# Shaping an antibody Fv against an HPr-family phosphocarrier

The target was an HPr-family phosphocarrier from Eubacteriales: MKEEVNGMSKKEIIVSNVSEEHNNPIAELVQVACRFDSEIILESDNRRINAKSIMGIMAFNPSKGMTVNIEANGEDEQEALVAMEKFLVCE

The starting antibody Fv was: VH: QITLKESGPTLVKPTQTLTLTCTFSGFSLNTVDLFISWIRQPPGKALEWLASIYYADVTINNPSLKSRLTVTKDTSKNQVVLTMTNMDPVDTATYYCARILSIRPYADIFDVWGQGTLVTVSS VL: DIQMTQSPSSLSTSVGDRVTITCRASQGIFKALAWYQQKPGKAPKLLIYAASRLQSGVASRFSGSGSGTDFTFTISSLQPEDVATYFCQQLLSYPATFGQGTKLEIK

Computed backbone of the complex, before any changes:
């Protein structure tokens, strides 16, 4: 369910087989995030990380079955959220 | 008010293990947007990132160093420790600890650095 | 690894002159680039992040621009205290990599 709060967009997803469906999922996810000007945050179990941080994504380690909230805030927040979801659910 | 300081031996013999301590103050390593990193600079050469550590004991090492690196932390002392095995003269460098702050909207940066400590590896 | 190549290696110019240093990435890094100043015997200091954003407390004569593979660092009017080595850094892709540096001197 997509939700907008104070000029941002949010969506909760369950991470799919990213390690099997993407060649280098950590690096590729960061590059997806970096295409957008919006701030992008991933959250799971009170851990919040900047999706444009390679170090943050490595520490976050999105894995199959993980429940993740995607937050995007900026002019291209809708496009960012769609792209991030698409990557993490593998389509 | 934010400081980092490196301490440890300045002379190490080849094959020995180097242990360096980074003592920091003015912040806590308890948020998802902060890492403590080790970077070195051989005399007259470019900086080389070695490793980073996150508050949840997650470490990220430069793969070119083939697991020679171990980074640990002691949050009660505000310390991060680098251990580097099998030292060689080519490892002679100034070793820095630095803070990574994940700054929106783009990639990580090293926003605060320690003064550095020169470590010489020679017989 | 993403290689960062700076130009020039060294530069000698006069107080008040405009200084331009370039950095090229071996592959696209969007705006994931920082510029650092390192004075002799001192630790690096962050000046510019996200290719063009000025770090807090940094003088406005410093600026950066670029995206993708080609980046430019500029000092609008060189001051005596700007004698240092300047280098770029990316952390879009693991591991972090740095340019070899540009040594800036006053003639």
């Amino acid at each position: 369910m997509k939700e907008e709060v104070n000029g941002m967009s949010k969506k909760e997803i369950i991470v799919s087989n990213v390690s099997e469906e993407h060649n280098n999922p950590i690096a590729e996810l960061v590059q997806v995030a970096c295409r957008f000007d919006s701030e992008i945050i991933l959250e799971s179990d009170n851990r919040r990380i900047n999706a444009k941080s390679i170090m943050g994504i490595m520490a976050f380690n999105p894995s199959k079955g993980m429940t993740v909230n995607i937050e995007a805030n900026g002019e291209d927040e809708q496009e960012a959220l769609v792209a991030m979801e698409k990557f993490l659910v593998c389509e | 008010q934010i400081t980092l300081k490196e301490s440890g031996p300045t002379l190490v013999k080849p094959t020995q293990t180097l242990t360096l301590t980074c003592t920091f103050s003015g912040f806590s390593l308890n948020t998802v947007d902060l890492f403590i990193s080790w970077i070195r600079q051989p005399p007259g050469k470019a900086l080389e990132w070695l490793a980073s550590i996150y508050y949840a004991d997650v470490t990220i090492n430069n793969p070119s160093l083939k697991s020679r690196l171990t980074v640990t932390k002691d949050t009660s002392k505000n310390q991060v420790v680098l251990t580097m095995t099998n030292m060689d003269p080519v490892d002679t460098a100034t070793y820095y600890c630095a803070r990574i702050l994940s700054i929106r909207p783009y990639a990580d940066i090293f926003d605060v650095w320690g003064q550095g400590t020169l470590v010489t590896v020679s017989s | 690894d993403i290689q960062m190549t700076q130009s020039p290696s060294s530069l000698s110019t006069s107080v008040g002159d405009r200084v331009t240093i370039t950095c090229r990435a071996s592959q696209g890094i969007f705006k994931a680039l920082a510029w650092y100043q390192q004075k002799p015997g001192k630790a690096p200091k962050l000046l510019i992040y996200a290719a063009s954003r000025l770090q807090s407390g940094v003088a406005s004569r410093f600026s950066g621009s670029g995206s993708g593979t080609d980046f430019t660092f500029t000092i609008s009017s060189l001051q005596p205290e700007d004698v240092a080595t300047y280098f770029c850094q990316q952390l879009l892709s693991y591991p972090a990599t740095f340019g070899q540096g540009t040594k800036l001197e006053i003639k």

The target site comprised helical residues (A27, V30, Q31, C34, R35, I54, M55, M58, A59), strand residues (E39, I41, R47 to N50) and loop residues (D37, S38, K52, S53). Numbering is sequential along each chain rather than by an antibody scheme. All complexes were modeled, and all binding outcomes were predictions, not measurements.

## Heavy-chain Y54T and I60T

Changing heavy-chain Y to T at position 54 and I to T at position 60 was predicted to stabilize the complex greatly. T54 still met target A59, while T60 kept target M58 but lost M55. Smaller side chains may have fitted this helix better, though the contacts did not explain the gain. This mutant became the running best.

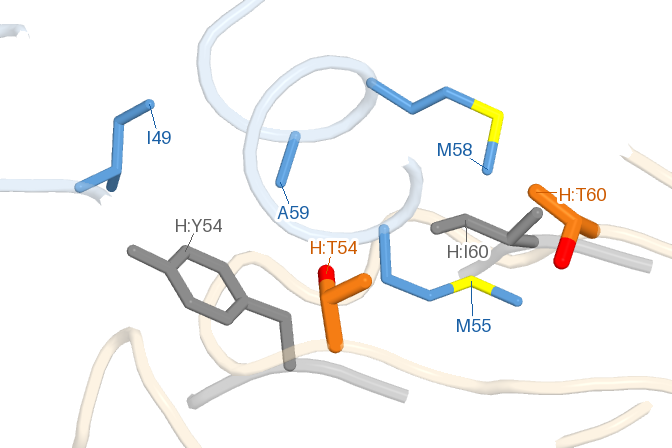
Heavy-chain I60T and Y54T (old side chains gray, new orange) beside target I49, M55, M58 and A59 (blue). These views use one predicted model apiece and draw its polar contacts as dashes; the description keeps to bonds found in a majority of the models.

## Heavy-chain S52D, light-chain F30L and L91K

Predicted affinity was far lower with heavy-chain S to D at position 52, light-chain F to L at position 30 and light-chain L to K at position 91. L30 kept target C34 but lost Q31 and R35. D52 lay against target M55, and K91 only grazed I54 and M55, so charges beside hydrophobic residues may have added to the cost.

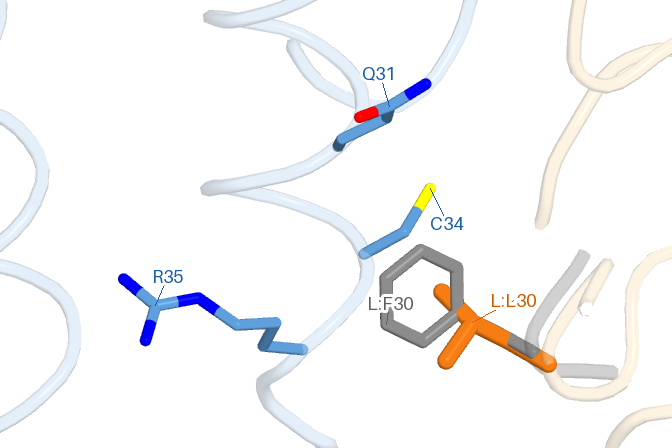
Light-chain F30L beside target Q31, C34 and R35.

## Heavy-chain F35I, Y55Q and P105E

The calculation strongly disfavored combining heavy-chain F to I at position 35, Y to Q at position 55 and P to E at position 105. I35 lost target G56, and Q55 lost target R47 and A59. E105 placed a negative charge near target E39, suggesting repulsion.

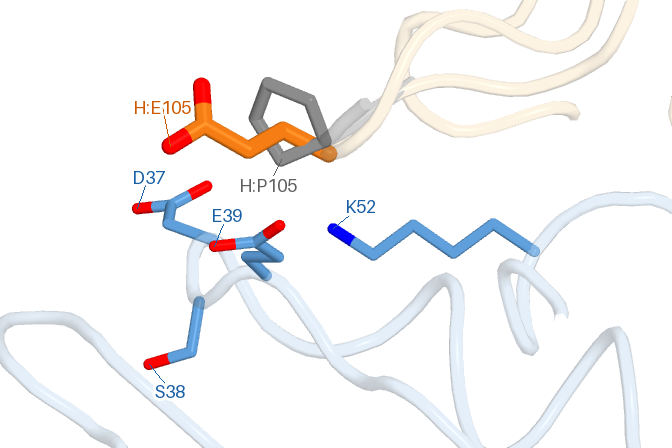
Heavy-chain P105E beside target D37, S38, E39 and K52.

## Heavy-chain S52W and light-chain L91T

Heavy-chain S to W at position 52 with light-chain L to T at position 91 was expected to hurt. The tryptophan reached target M58 as well as M55, but the threonine gave up leucine's hydrophobic contact with target I54, perhaps a poor exchange.

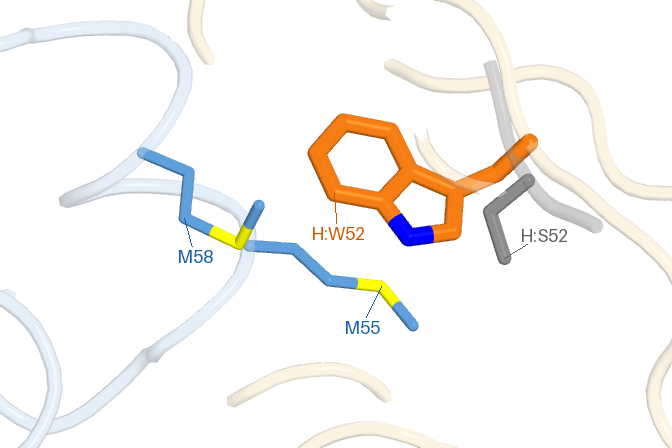
Heavy-chain S52W beside target M55 and M58.

## Heavy-chain T54N and T60V

Heavy-chain T to N at position 54 and T to V at position 60 left predicted affinity about level. N54 loosened its contact with target A59 while V60 added target M55, possibly in compensation. Neither change was kept.

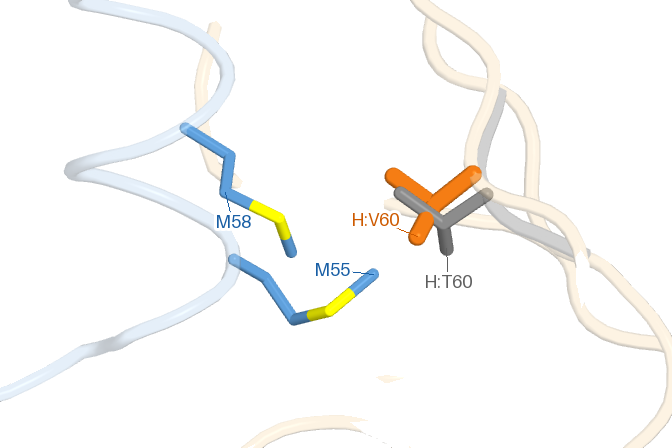
Heavy-chain T60V beside target M55 and M58.

## Light-chain S93L

Light-chain S to L at position 93 was favored by the calculation. Serine had made no lasting contact, whereas leucine rested against target A27 and Q31, and light-chain L92 also gained Q31. The larger nonpolar side chain probably extended packing along this helix. It joined the running best.

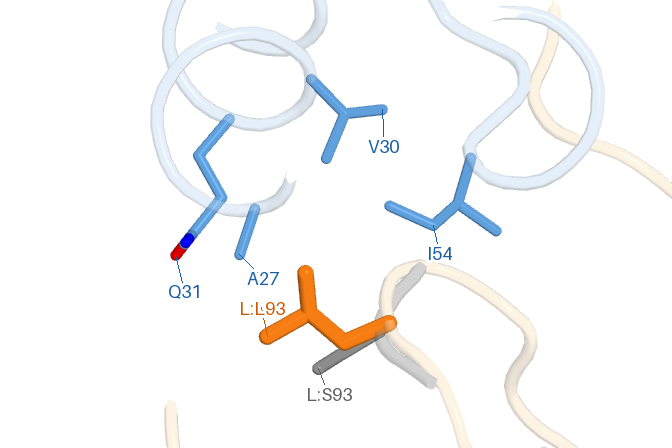
Light-chain S93L beside target A27, V30, Q31 and I54.

## Heavy-chain S52I and I103T

Heavy-chain S to I at position 52 with I to T at position 103 was predicted to destabilize the complex. Position 52 still met target M55, and position 103 still only brushed target N50. The contacts offered no clear cause.

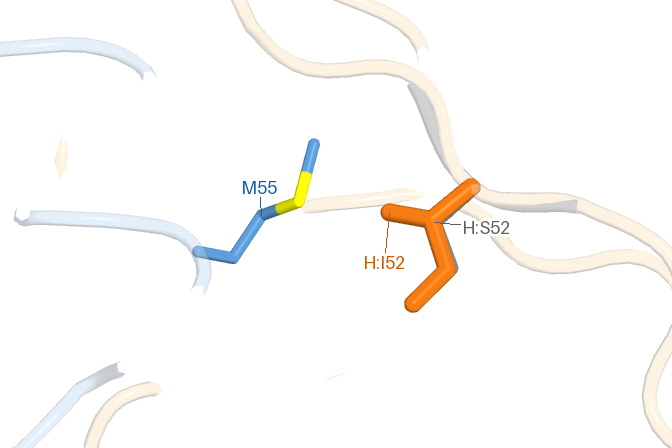
Heavy-chain S52I beside target M55.

## Heavy-chain D108Q

Heavy-chain D to Q at position 108 lowered predicted affinity sharply. Glutamine retained a hydrogen bond to target S53 and even added packing against M55. Aspartate's charge or shorter reach therefore seemed important, perhaps because a carboxylate suits the exposed backbone amides at the start of a helix.

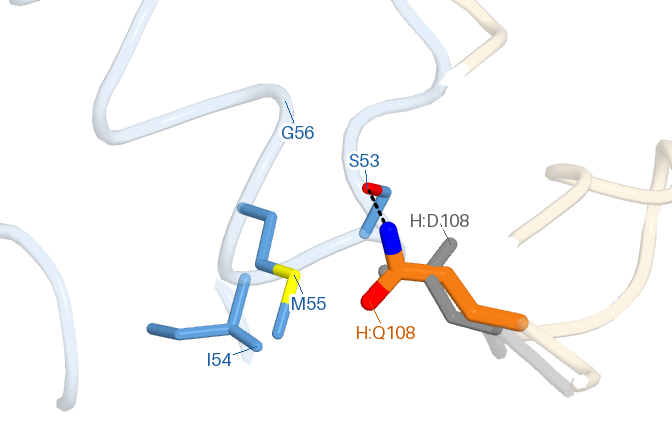
Heavy-chain D108Q beside target S53, I54, M55 and G56.

## Heavy-chain T54N and T60V, with light-chain L93 present

Heavy-chain T to N at position 54 and T to V at position 60, repeated on the newer running best, again made little predicted difference. As before, contact with target A59 faded at position 54 as position 60 picked up target M55. The threonines stayed.

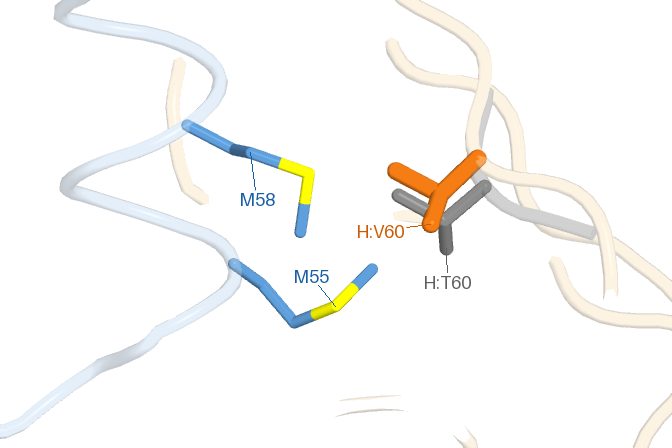
Heavy-chain T60V beside target M55 and M58.

## Heavy-chain T54W, I103L and P105L

Heavy-chain T to W at position 54, I to L at position 103 and P to L at position 105 were together expected to hurt badly. W54 added target R47 and I49, L103 gained a backbone hydrogen bond to target N50, and L105 kept proline's contacts. However, heavy-chain V32, S52 and S102 lost contacts with target I49, M55 and N50, respectively, suggesting that added bulk displaced neighbors.

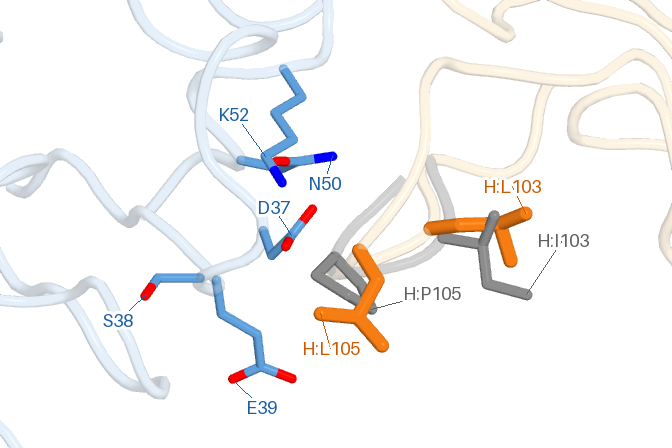
Heavy-chain P105L and I103L beside target D37, S38, E39, N50 and K52.

## Heavy-chain Y55L and Y106T, light-chain L93F

Heavy-chain Y to L at position 55 and Y to T at position 106, with light-chain L to F at position 93, were strongly disfavored by the calculation. L55 lost tyrosine's packing and hydrogen bond with target R47, although T106 preserved the backbone bond to target N50. F93 lost target A27, and light-chain F30 and L92 lost target Q31. Either chain could have been responsible.

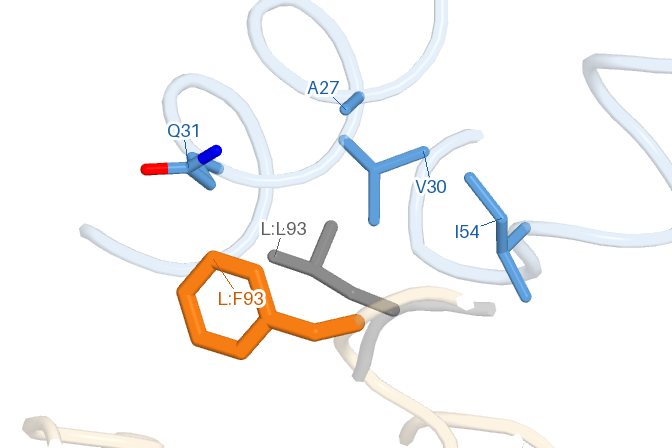
Light-chain L93F beside target A27, V30, Q31 and I54.

## Light-chain F30Y

Light-chain F to Y at position 30 was predicted to be neutral and was not kept. Both rings covered target Q31, C34 and R35, so the hydroxyl apparently added little.

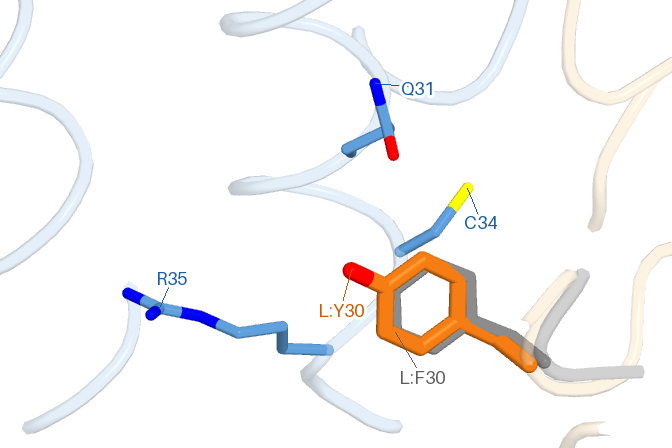
Light-chain F30Y beside target Q31, C34 and R35.

## Heavy-chain F35G and P105Q, light-chain R53K

With heavy-chain F to G at position 35, heavy-chain P to Q at position 105 and light-chain R to K at position 53, predicted affinity was higher. Q105 kept proline's contacts and added a hydrogen bond to the target D37 backbone. G35 largely released target M55, while heavy-chain D108 gained a bond to the target I54 backbone. Light-chain position 53 remained without steady contact. The new hydrogen bonds may have outweighed lost packing, but no change was isolated. All three entered the running best.

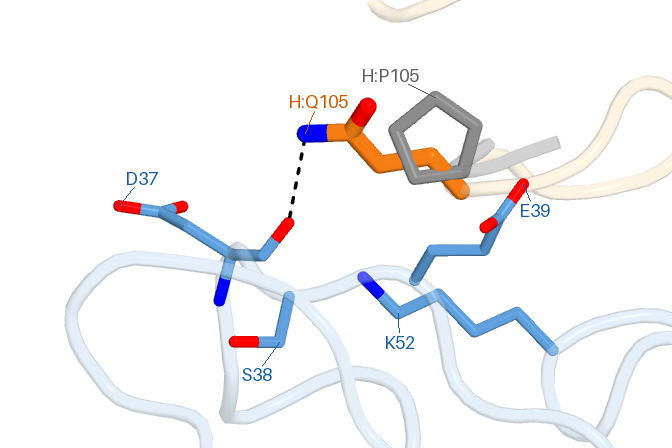
Heavy-chain P105Q beside target D37, S38, E39 and K52.

## Heavy-chain A107G and light-chain F30V

Heavy-chain A to G at position 107 with light-chain F to V at position 30 was predicted to destabilize the complex. Valine reached target C34 but no longer Q31 or R35. Glycine, like alanine, hardly met the target, but it may have loosened its loop, since heavy-chain Y106 lost its backbone bond to target N50.

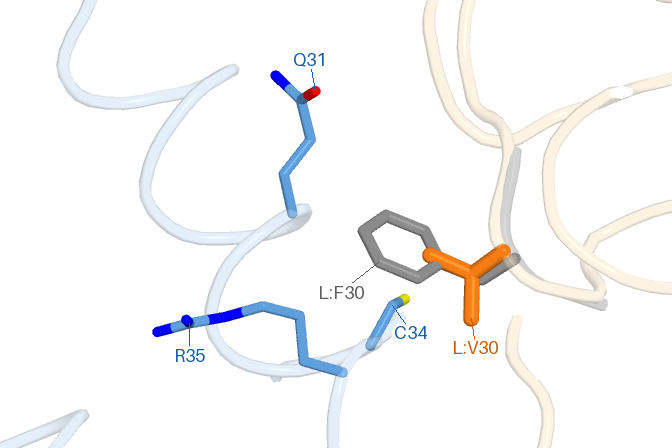
Light-chain F30V beside target Q31, C34 and R35.

## Heavy-chain D33W

Heavy-chain D to W at position 33 was expected neither to help nor to hurt. Aspartate had only skimmed target M55, whereas tryptophan lay against I41, I49 and N50. Heavy-chain R104 lost target I41 and light-chain Y94 lost target M55, perhaps canceling the gain. Aspartate stayed.

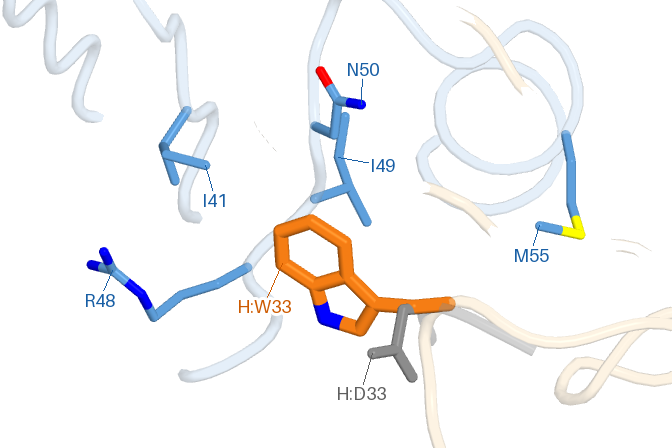
Heavy-chain D33W beside target I41, R48, I49, N50 and M55.

## Heavy-chain G35Y and D108Y, light-chain F30Q

Heavy-chain G to Y at position 35 and D to Y at position 108, with light-chain F to Q at position 30, gave far lower predicted affinity. The mutant could not be placed reliably, leaving its contacts unknown. Removing the aspartate that bonded to target S53 and the I54 and M55 backbone was one plausible cause.

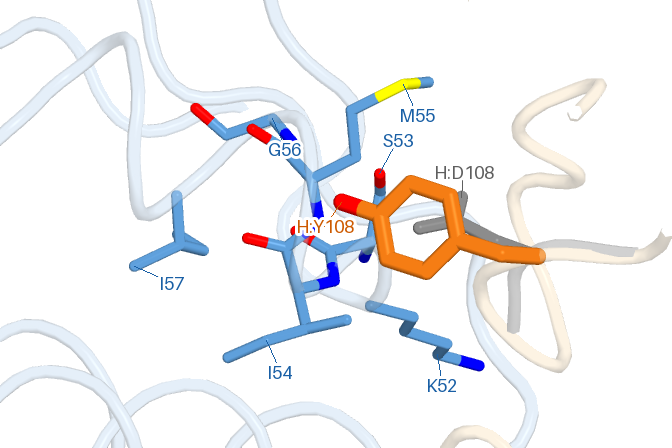
Heavy-chain D108Y, laid onto the earlier design's pose, beside target K52 through I57.

## Heavy-chain L34I and light-chain F30Y

Heavy-chain L to I at position 34 with light-chain F to Y at position 30 scarcely altered the prediction. Position 34 remained at the fringe of target M55, and tyrosine again preserved the ring's contacts. The running best stood.

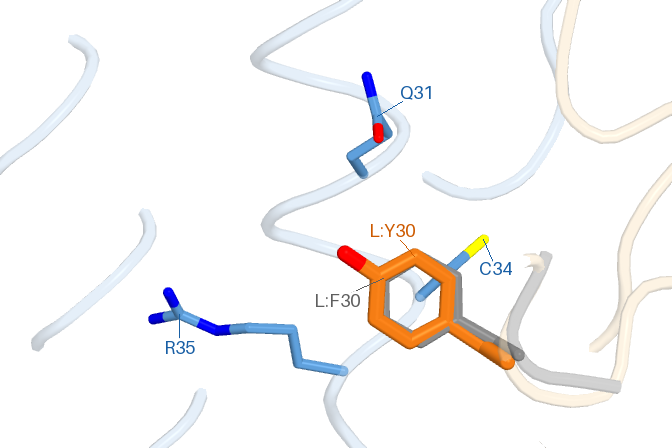
Light-chain F30Y beside target Q31, C34 and R35.

## Heavy-chain Q105G and light-chain F30V

Heavy-chain Q to G at position 105 with light-chain F to V at position 30 left predicted affinity about the same and was not kept. G105 lost target D37 and E39 but retained its backbone bond to K52, while V30 met only target C34. This tolerance suggested that neither original side chain was essential, and that glycine at heavy-chain position 107 had contributed to the earlier valine mutant's decline.

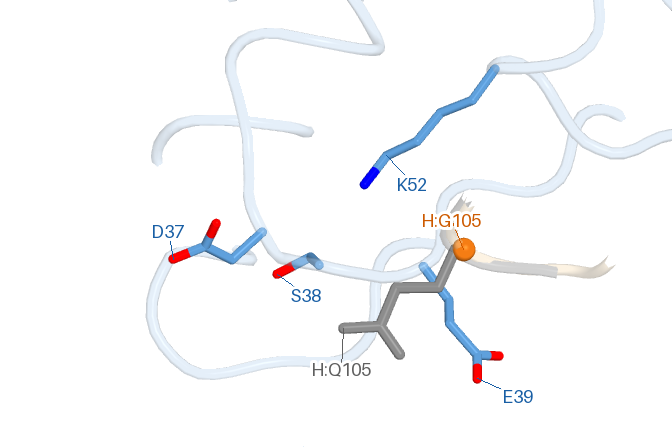
Heavy-chain Q105G beside target D37, S38, E39 and K52.

## The final design and what the target wants

The overall best carried heavy-chain G35, T54, T60 and Q105 with light-chain K53 and L93: VH: QITLKESGPTLVKPTQTLTLTCTFSGFSLNTVDLGISWIRQPPGKALEWLASITYADVTTNNPSLKSRLTVTKDTSKNQVVLTMTNMDPVDTATYYCARILSIRQYADIFDVWGQGTLVTVSS VL: DIQMTQSPSSLSTSVGDRVTITCRASQGIFKALAWYQQKPGKAPKLLIYAASKLQSGVASRFSGSGSGTDFTFTISSLQPEDVATYFCQQLLLYPATFGQGTKLEIK

Its predicted affinity was far higher than the start's, and its interface was modeled confidently.

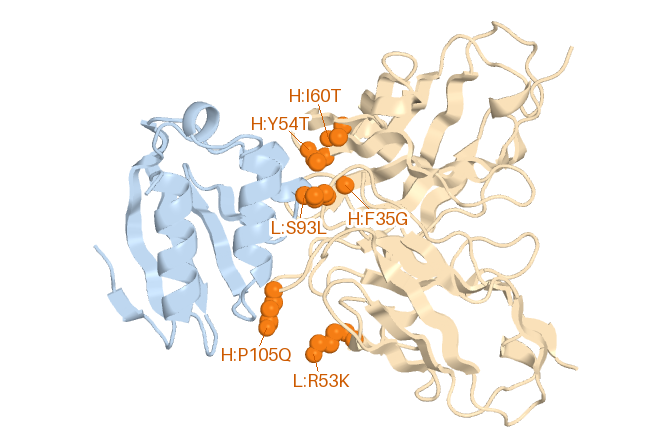
The final complex, with the target pale blue, the binder pale orange and side chains differing from the start as orange spheres.

The predictions favored a hydrogen-bonded heavy-chain loop flanked by nonpolar packing. The clearest preference was for aspartate at heavy-chain position 108, facing target S53 and the I54 and M55 backbone. Heavy-chain positions 103, 105 and 106 bonded to target N50 or K52 through their backbones.

On the light chain, the calculation favored leucine at position 93 against target A27. The best design also kept light-chain L91, L92 and Y94 against the helices and a ring at position 30, where F and Y served equally. Compact side chains suited heavy-chain positions 54 and 60.

Beyond replacing heavy-chain D108, the predictions discouraged an acid near target E39, larger or charged residues at heavy-chain position 52, and loss of heavy-chain Y55 or light-chain L91, although these warnings came only from combined changes.